Editing a nanobody against translation initiation factor IF-3

The site on IF-3 from Pseudomonadota posed a problem of mixed chemistry. Nonpolar side chains on its strands and on a neighboring helix lay among lysines, glutamates and polar loops. A binder had to cover the oily patches without leaving nearby charged or hydrogen-bonding groups stripped of both water and partners.

Target sequence, possibly a single domain of the protein: MGDCNISTPDNKQNRKNQEIRVPRVRVIGSDGEMVGVLSRDEALAKAEEEGLDLVEIQPQADPPVCKIMDFGKFKFEQQKMANEAKKKTKQVE

Starting nanobody (VHH): QVQLVETGGGLVQPGGSLRLSCTASGFISSYFLLTWYRQAPGKQRELVAVIEPRNGNTNYTDSVRGRFTISRDNTKNMVYLQMNSLKPEDTAVYYCNVDGYDSWGQGTQVTVSS

Predicted complex (target, then binder):
Amino acid sequence: MGDCNISTPDNKQNRKNQEIRVPRVRVIGSDGEMVGVLSRDEALAKAEEEGLDLVEIQPQADPPVCKIMDFGKFKFEQQKMANEAKKKTKQVE
Amino acid sequence: QVQLVETGGGLVQPGGSLRLSCTASGFISSYFLLTWYRQAPGKQRELVAVIEPRNGNTNYTDSVRGRFTISRDNTKNMVYLQMNSLKPEDTAVYYCNVDGYDSWGQGTQVTVSS
Repeated sequence: MGDCNISTPDNKQNRKNQEIRVPRVRVIGSDGEMVGVLSRDEALAKAEEEGLDLVEIQPQADPPVCKIMDFGKFKFEQQKMANEAKKKTKQVE
Repeated sequence: QVQLVETGGGLVQPGGSLRLSCTASGFISSYFLLTWYRQAPGKQRELVAVIEPRNGNTNYTDSVRGRFTISRDNTKNMVYLQMNSLKPEDTAVYYCNVDGYDSWGQGTQVTVSS
């Protein structure tokens, strides 16, 4: 049990696609268009038409706010930035 | 890691104007949507304005239409919110954010009081 709490895979990550369980969401399109409030199923269909993901960006809003975007590319760019920050950290012991 | 600093809040009379600024330090991909949110006491955080940095498209919620303008300075990683014709119901802490990125600043307090 020595590595418990070192990594928390469910730590505050955005919900996407089928993980979104609310019936209605406010949708922002991939170009920043204010699409409006859609049912969950309509929002999912719109993202799939573009080959993108529906990502819940503000779950505490009423209704929750979602954006259509490429979640995989977003995660890749987040990891790229985190890796660059680690390279700037000196290892002095 | 992206760090966000909001400034420009203050106390203003109804009908007045304020310009909020958001300085972002660190990497910001043009893929990320830039947004302003606000949260009044006892209420949920609500969307105010968005700007898509790749094409400059802007959009606003109905409650601020015609009164607020979001813009970006590409040379300085800054986002602005020009707020005109302020009303008491605009009183809130305002936050900028990079959509889909879990990083929030402290926000800046805007108080509109008659």

All structures and changes in binding described here came from computation, and none was checked by experiment. Residues are numbered sequentially along each chain, not by an antibody scheme.

In the starting model, the binder's first variable loop, CDR1, met the target's helix through F27, S29 and F32, and its strands through L33. N59 in CDR2 lay along the target loop from G32 to M34, while D99 and Y101 in CDR3 reached target I57 and M81, respectively. Each candidate was made from, and compared with, the best design so far, called the incumbent. Edited positions always belong to the binder.

1. The first candidate combined E52->M in CDR2 with Y101->K in CDR3, and it was predicted to bind better than the start. E52 had only grazed target G32 and K67, whereas methionine rested against target D31 and G32. Removing a negative charge beside an aspartate may have helped. K101 gave up the tyrosine's contact with target M81 and lay loosely near Q58. Elsewhere, target K67 gained a salt bridge from binder D99 and a hydrogen bond from the backbone of binder Y31. Neither edit could be credited alone, and both were carried forward.

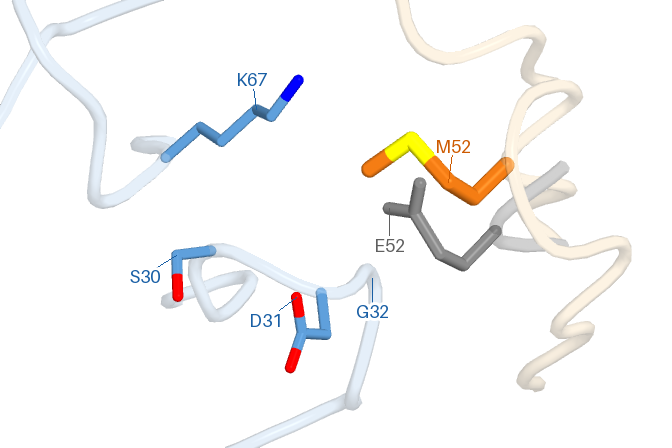
E52->M beside target S30, D31, G32 and K67, with the old side chain in gray, the new one in orange and target residues in blue. Throughout, dashed lines are the polar contacts of just the one model drawn; the text goes by what most predictions agree on, which may be fewer bonds.

2. With Y31->R in CDR1 and N97->S in CDR3, the predicted effect was strongly negative, and the incumbent stood. Y31 had lain against target M69, K73, F74 and E77 and formed hydrogen bonds with K67 and the D70 backbone, while N97 had scarcely reached target Q58. The candidate could not be placed reliably, so its contacts were unknown. An arginine near the target's lysines may have been repelled, but the serine could also have been responsible.

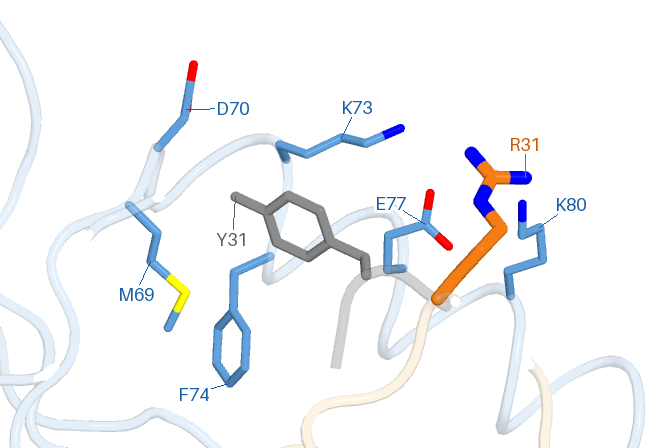
Y31->R laid onto the incumbent's pose, near target M69, D70, K73, F74 and E77.

3. Y31->S together with D102->L in CDR3 increased predicted affinity. Serine surrendered the tyrosine's broad contact, remaining only at the margin of target K67 and E77. At 102, an aspartate that had hovered near target D10 and N11 became a leucine lying against K12 and P59, plausibly exchanging charge repulsion for nonpolar contact. Binder K101 gained a backbone hydrogen bond to target Q58 and binder W104 met Q60, although some contacts with target E77, E84 and V65 lapsed. The pair entered the incumbent, showing that the ring at 31 was dispensable in this combination.

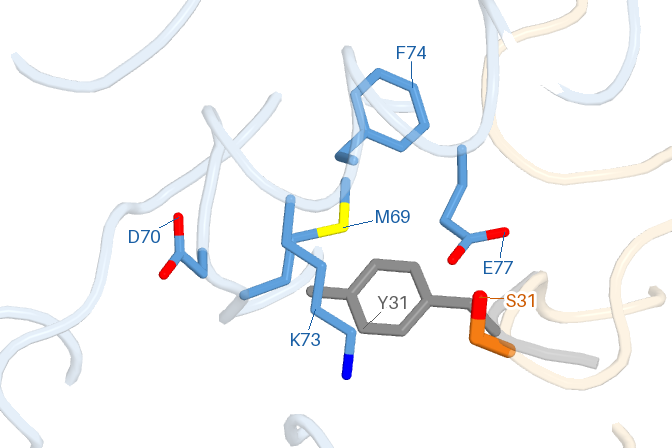
Y31->S beside target M69, D70, K73, F74 and E77.

4. The candidate bearing L33->F and L102->I was computed to be highly unfavorable and was dropped. L33 had sat against target I28 and K67, and L102 against target K12 and P59. No dependable model of the new complex emerged. Both edits preserved nonpolar character but altered shape, adding a ring at one position and moving a branch toward the backbone at the other. Poor fit at either was possible.

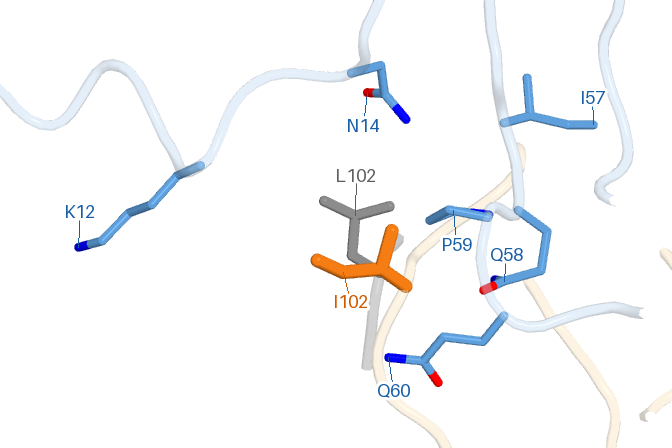
L102->I laid onto the incumbent's pose, near target K12, N14, Q58, P59 and Q60.

5. S29->D and G100->D introduced acids into CDR1 and CDR3, and predicted affinity decreased sharply. S29 had formed a hydrogen bond with target E77, which aspartate would be expected to repel. G100 had lain close to target N14, F74 and Q78, where a charged side chain might be hard to accommodate. These remained inferences because the candidate's binding geometry was unresolved, and neither edit was kept.

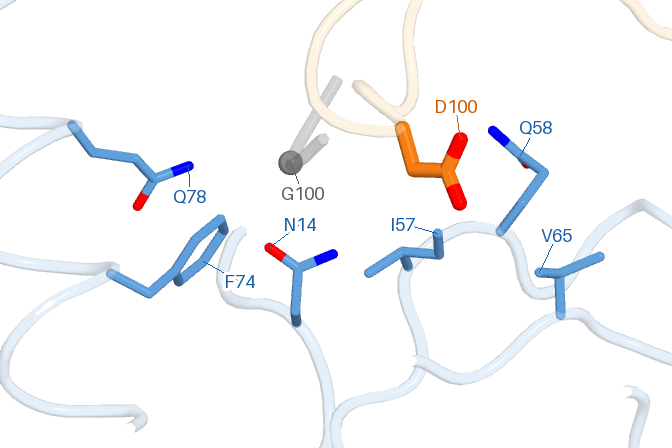
G100->D laid onto the incumbent's pose, near target N14, I57, F74 and Q78.

6. For P53->A in CDR2 with D99->E in CDR3, the predicted effect was positive, and this candidate became the incumbent. Position 53 had no lasting contact with the target in either form. D99 had touched target K67 and formed a salt bridge with it. Glutamate, one methylene longer, kept that bridge and also lay against target I57, M69 and F74. Its extra reach offered the more evident explanation, although an effect of removing proline from CDR2 could not be excluded.

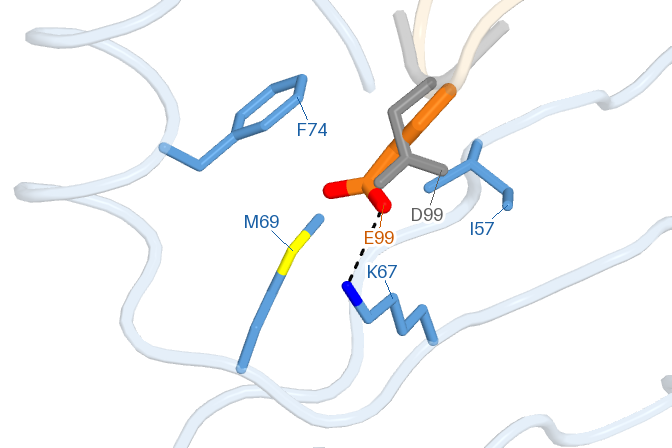
D99->E among target I57, K67, M69 and F74.

7. Combining E99->D with L102->G gave a candidate far inferior by the computed score. Aspartate retained the salt bridge to target K67 but lost the surrounding nonpolar contacts. Glycine lost the leucine's contact with target K12 and P59, along with a backbone hydrogen bond to Q60. The backbone bond from binder G100 to target N14 also disappeared. The salt bridge evidently could not compensate for a more loosely seated CDR3, and the incumbent kept E99 and L102.

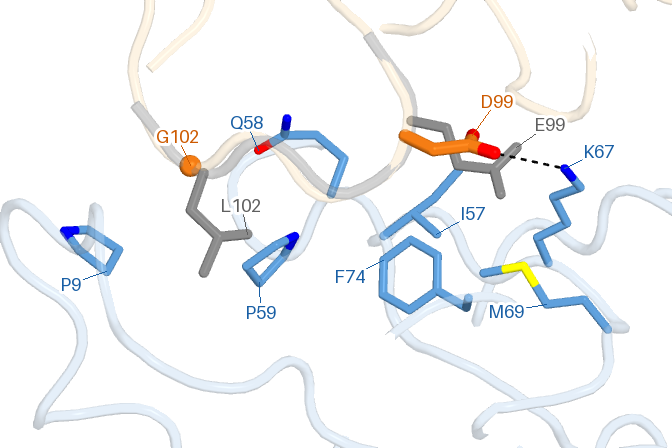
E99->D and L102->G with target I57, Q58, P59, K67, M69 and F74.

8. A candidate with F32->Y and L102->H was predicted to bind much worse and was set aside. F32 had nestled among F74, E77, Q78 and M81 of the target helix, and L102 had covered target P59 and K12. The altered binder had no trustworthy placement on the target. Each edit put polar atoms where hydrocarbon had been, which can be costly if they are buried without partners, but their separate effects were unknown.

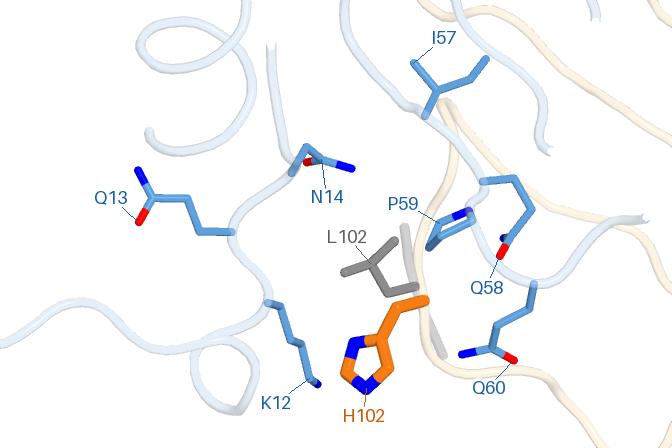
L102->H laid onto the incumbent's pose, near target K12, N14, Q58, P59 and Q60.

9. The single edit R54->G in CDR2 was computed to be favorable and was carried forward. Neither arginine nor glycine made persistent contact with the target, and the only gain was a distant one, between binder F27 and target K80. The contacts did not explain the result. Glycine may have eased the loop's conformation, since it permits backbone angles that other residues resist.

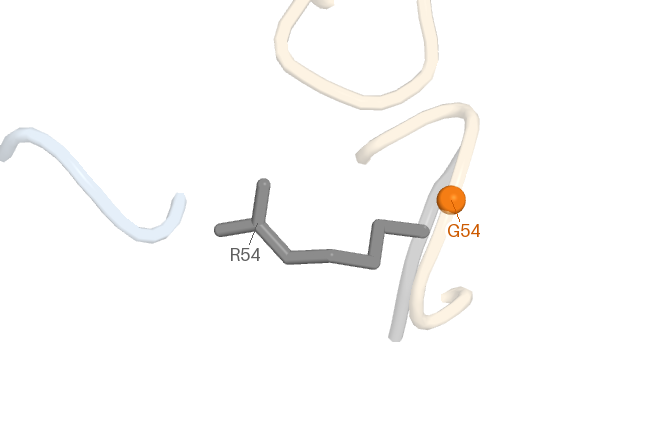
R54->G, with no target residue near enough to be drawn.

10. Predicted affinity decreased with F27->W and N97->I, leaving the incumbent in place. F27 had spanned target K80, M81 and E84, whereas the larger tryptophan missed E84. Position 97 remained peripheral to target Q58. Binder R45 and W104 gained hydrogen bonds to target Q60 and Q58, respectively, and binder V2 met M81, but binder L47 lost target M34. The interface had been rearranged, with no clear single cause for the decline.

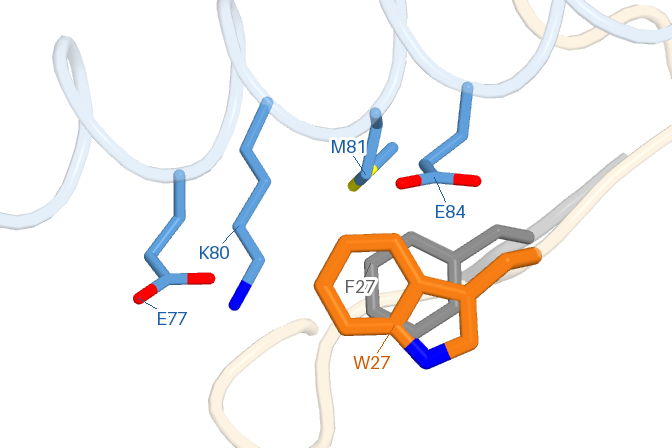
F27->W beside target E77, K80, M81 and E84.

11. F32->L, made alone, was predicted to bind worse and was not retained. Leucine kept contact with target M81 but lost F74, E77 and Q78, and the backbone hydrogen bond that binder S31 had by then formed with target K67 was broken. Nonpolar character alone appeared insufficient here. The flat phenyl ring probably covered the helix in a way that the smaller, branched side chain could not.

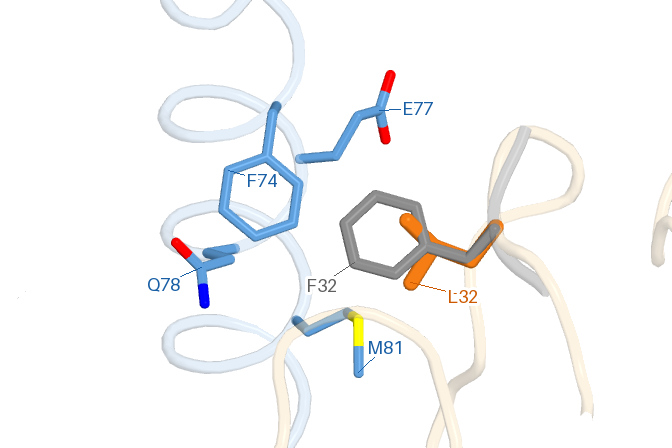
F32->L facing target F74, E77, Q78 and M81.

12. The predicted effect of S29->L was large and negative, so serine stayed. S29 had formed a hydrogen bond with target E77 and fitted against both E77 and M81. Leucine had no hydroxyl to offer and made no consistent target contact. Its CDR1 neighbors also suffered: F27 lost target K80, S31 its bond to K67, and F32 its contact with F74. A new contact between binder M52 and target K67 did not offset this. The small hydrogen-bond donor seemed to help seat the whole loop.

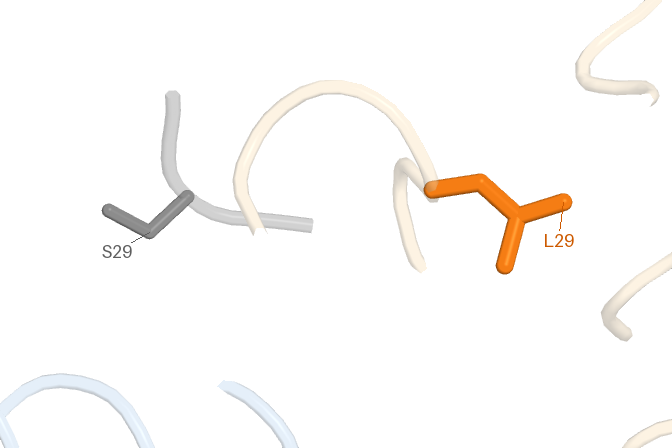
S29->L with the earlier binder laid onto the new pose, and no target residue near enough to be drawn.

13. N59->S in CDR2 with S103->R in CDR3 left predicted affinity essentially unchanged, and the incumbent was kept. Like asparagine, S59 formed a hydrogen bond with the backbone of target G32 and lay against E33 and M34, and it added a bond to the M34 backbone. S103 had skirted target P9 and D10, while arginine found no regular partner. Unless the edits offset each other, either small polar residue served at 59.

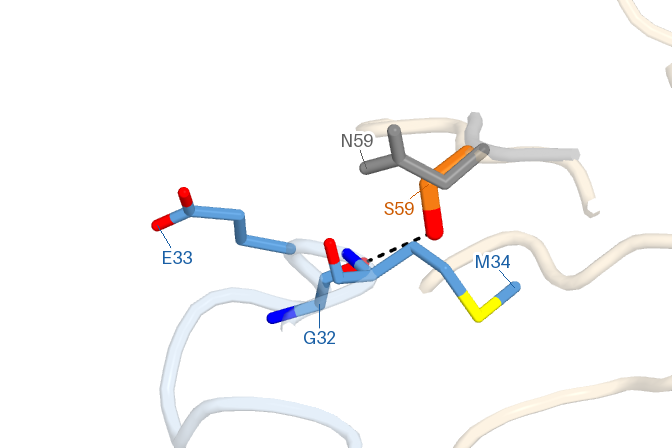
N59->S along target G32, E33 and M34.

14. F27->W was next paired with L33->F, a combination computed to be unfavorable and not adopted. Tryptophan this time matched the phenylalanine's contacts with target K80, M81 and E84. F33 kept target I28 and K67 and extended to G32. However, binder M52 lost G32, binder N59 lost target E33, and binder E99 lost target F74, despite new contacts from binder V2 and G100 to the helix. The larger rings may have displaced useful neighbors.

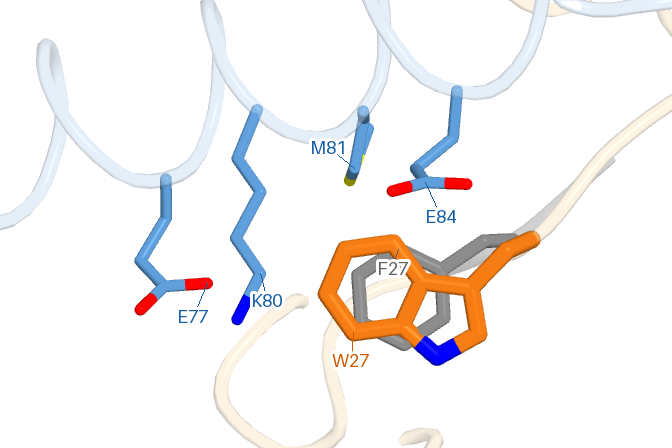
F27->W against target E77, K80, M81 and E84.

15. The candidate carrying S29->P and G100->L was predicted to bind far worse and was discarded. Proline touched target M81 but could not donate the hydrogen bond to E77. L100 preserved the backbone bond to target N14 and added contact with N14, F71 and F74, yet binder E99 lost target I57. As with leucine at 29, binder F27 lost target K80 and binder S31 lost its bond to K67. That recurrence suggested disruption of CDR1, without clearing the edit at 100.

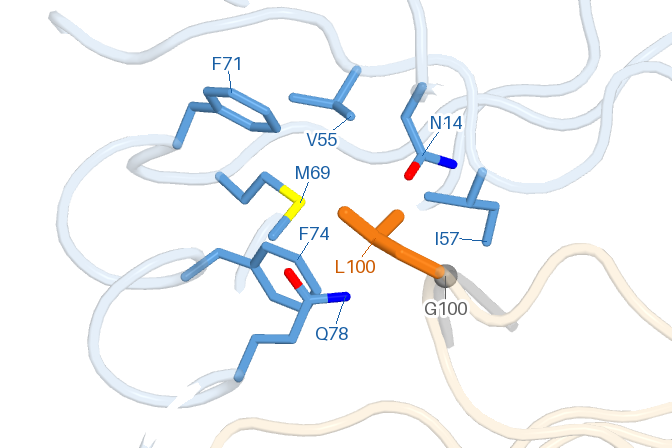
G100->L among target N14, I57, M69, F71, F74 and Q78.

16. With F32->W alone, the candidate was inferior by the computed score, and phenylalanine remained. Tryptophan kept contact with target F74, E77 and M81 and added a hydrogen bond to E77, but lost Q78. Since smaller leucine had also fallen short, this part of the helix seemed to select for a particular size and shape, which an extra hydrogen bond did not replace.

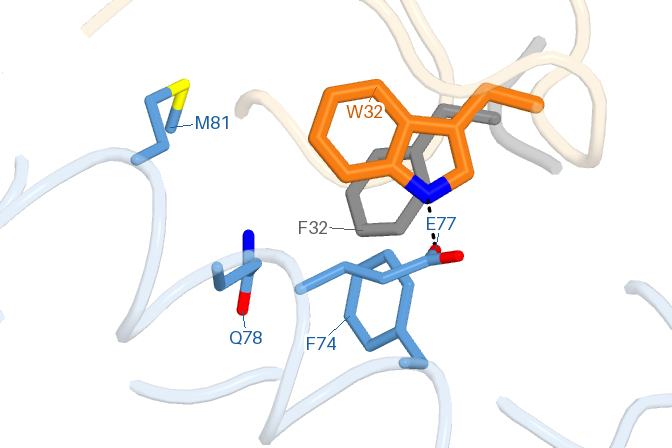
F32->W facing target F74, E77, Q78 and M81.

17. The edit I28->L in the binder's CDR1 decreased predicted affinity and was not kept. Both isomers only brushed target M81, so direct contact did not account for the difference. Binder S31 lost its backbone bond to target K67, however, and binder E99 lost target I57. Isoleucine may have supported the loop shape on which those interactions depended.

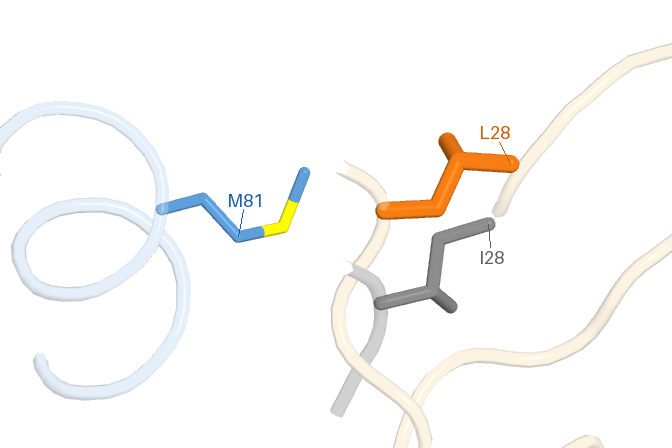
The binder's I28->L near target M81.

18. For V50->N in CDR2 with E99->Q, the predicted effect was negative, and the incumbent stood. Position 50 remained at the fringe of target I28 and G32, with asparagine also approaching M34. Neutral glutamine stayed against target I57, K67 and M69 but lost F74 and the salt bridge. Binder N59 gained a bond to the target M34 backbone, while binder S31, Y37 and L47 lost interactions with target K67, V65 and M34, respectively. Loss of the charge was a plausible cause, although it was not tested separately.

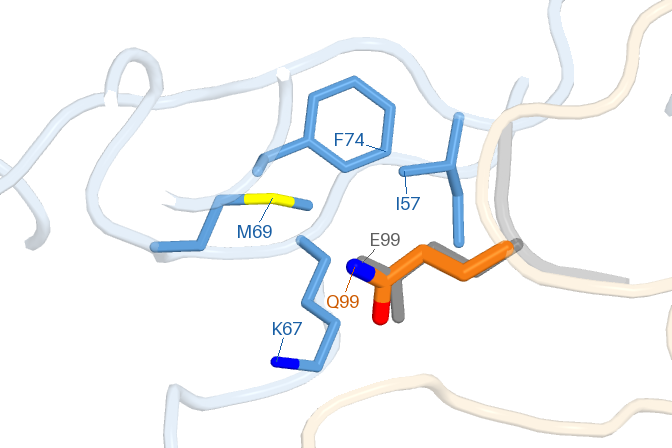
E99->Q among target I57, K67, M69 and F74.

The best design overall was candidate 9, which carried Y31->S, E52->M, P53->A, R54->G, D99->E, Y101->K and D102->L. It was predicted to bind far better than the start, and its interface was modelled with confidence.

Final sequence: QVQLVETGGGLVQPGGSLRLSCTASGFISSSFLLTWYRQAPGKQRELVAVIMAGNGNTNYTDSVRGRFTISRDNTKNMVYLQMNSLKPEDTAVYYCNVEGKLSWGQGTQVTVSS

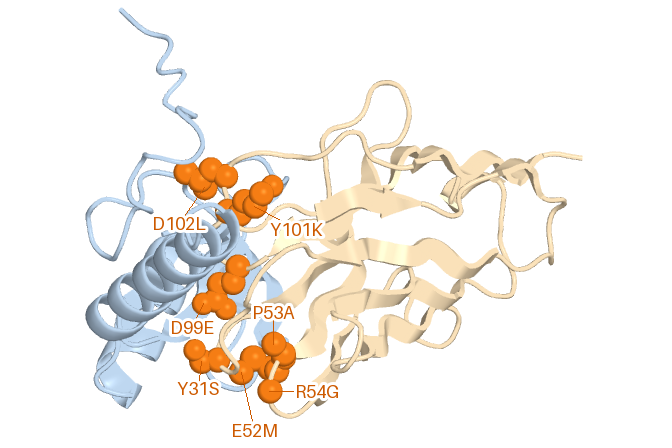
The final complex, with the target in pale blue, the binder in pale orange and side chains that differ from the start as orange spheres.

On the target helix, the predictions favored phenylalanine at binder position 32 and a small hydrogen-bond donor, serine, at 29 facing target E77. F27 covered target M81 alongside them, and I28 appeared to support the loop. Target K67 was best served by glutamate at binder 99, which offered both a negative charge and the length to reach target I57, M69 and F74, together with L33 and the backbone of S31.

Around this center, the favored design set binder L102 against target P59, M52 and a small polar residue at 59 along the target loop from D31 to M34, and glycine at 54 away from the interface. The backbones of binder G100 and K101 bonded to target N14 and Q58, while framework residues Y37, L47 and W104 covered target V65, M34 and Q60.

The predictions argued most directly against resizing F32, replacing S29 with leucine or changing the branching of binder I28. With less certainty, because those edits came in pairs, they also disfavored larger rings at 27 and 33, side chains at 100, a shorter or neutral residue at 99, and replacements for L102. Added bulk or an extra hydrogen bond was no assurance of better predicted binding, particularly when neighboring contacts were lost.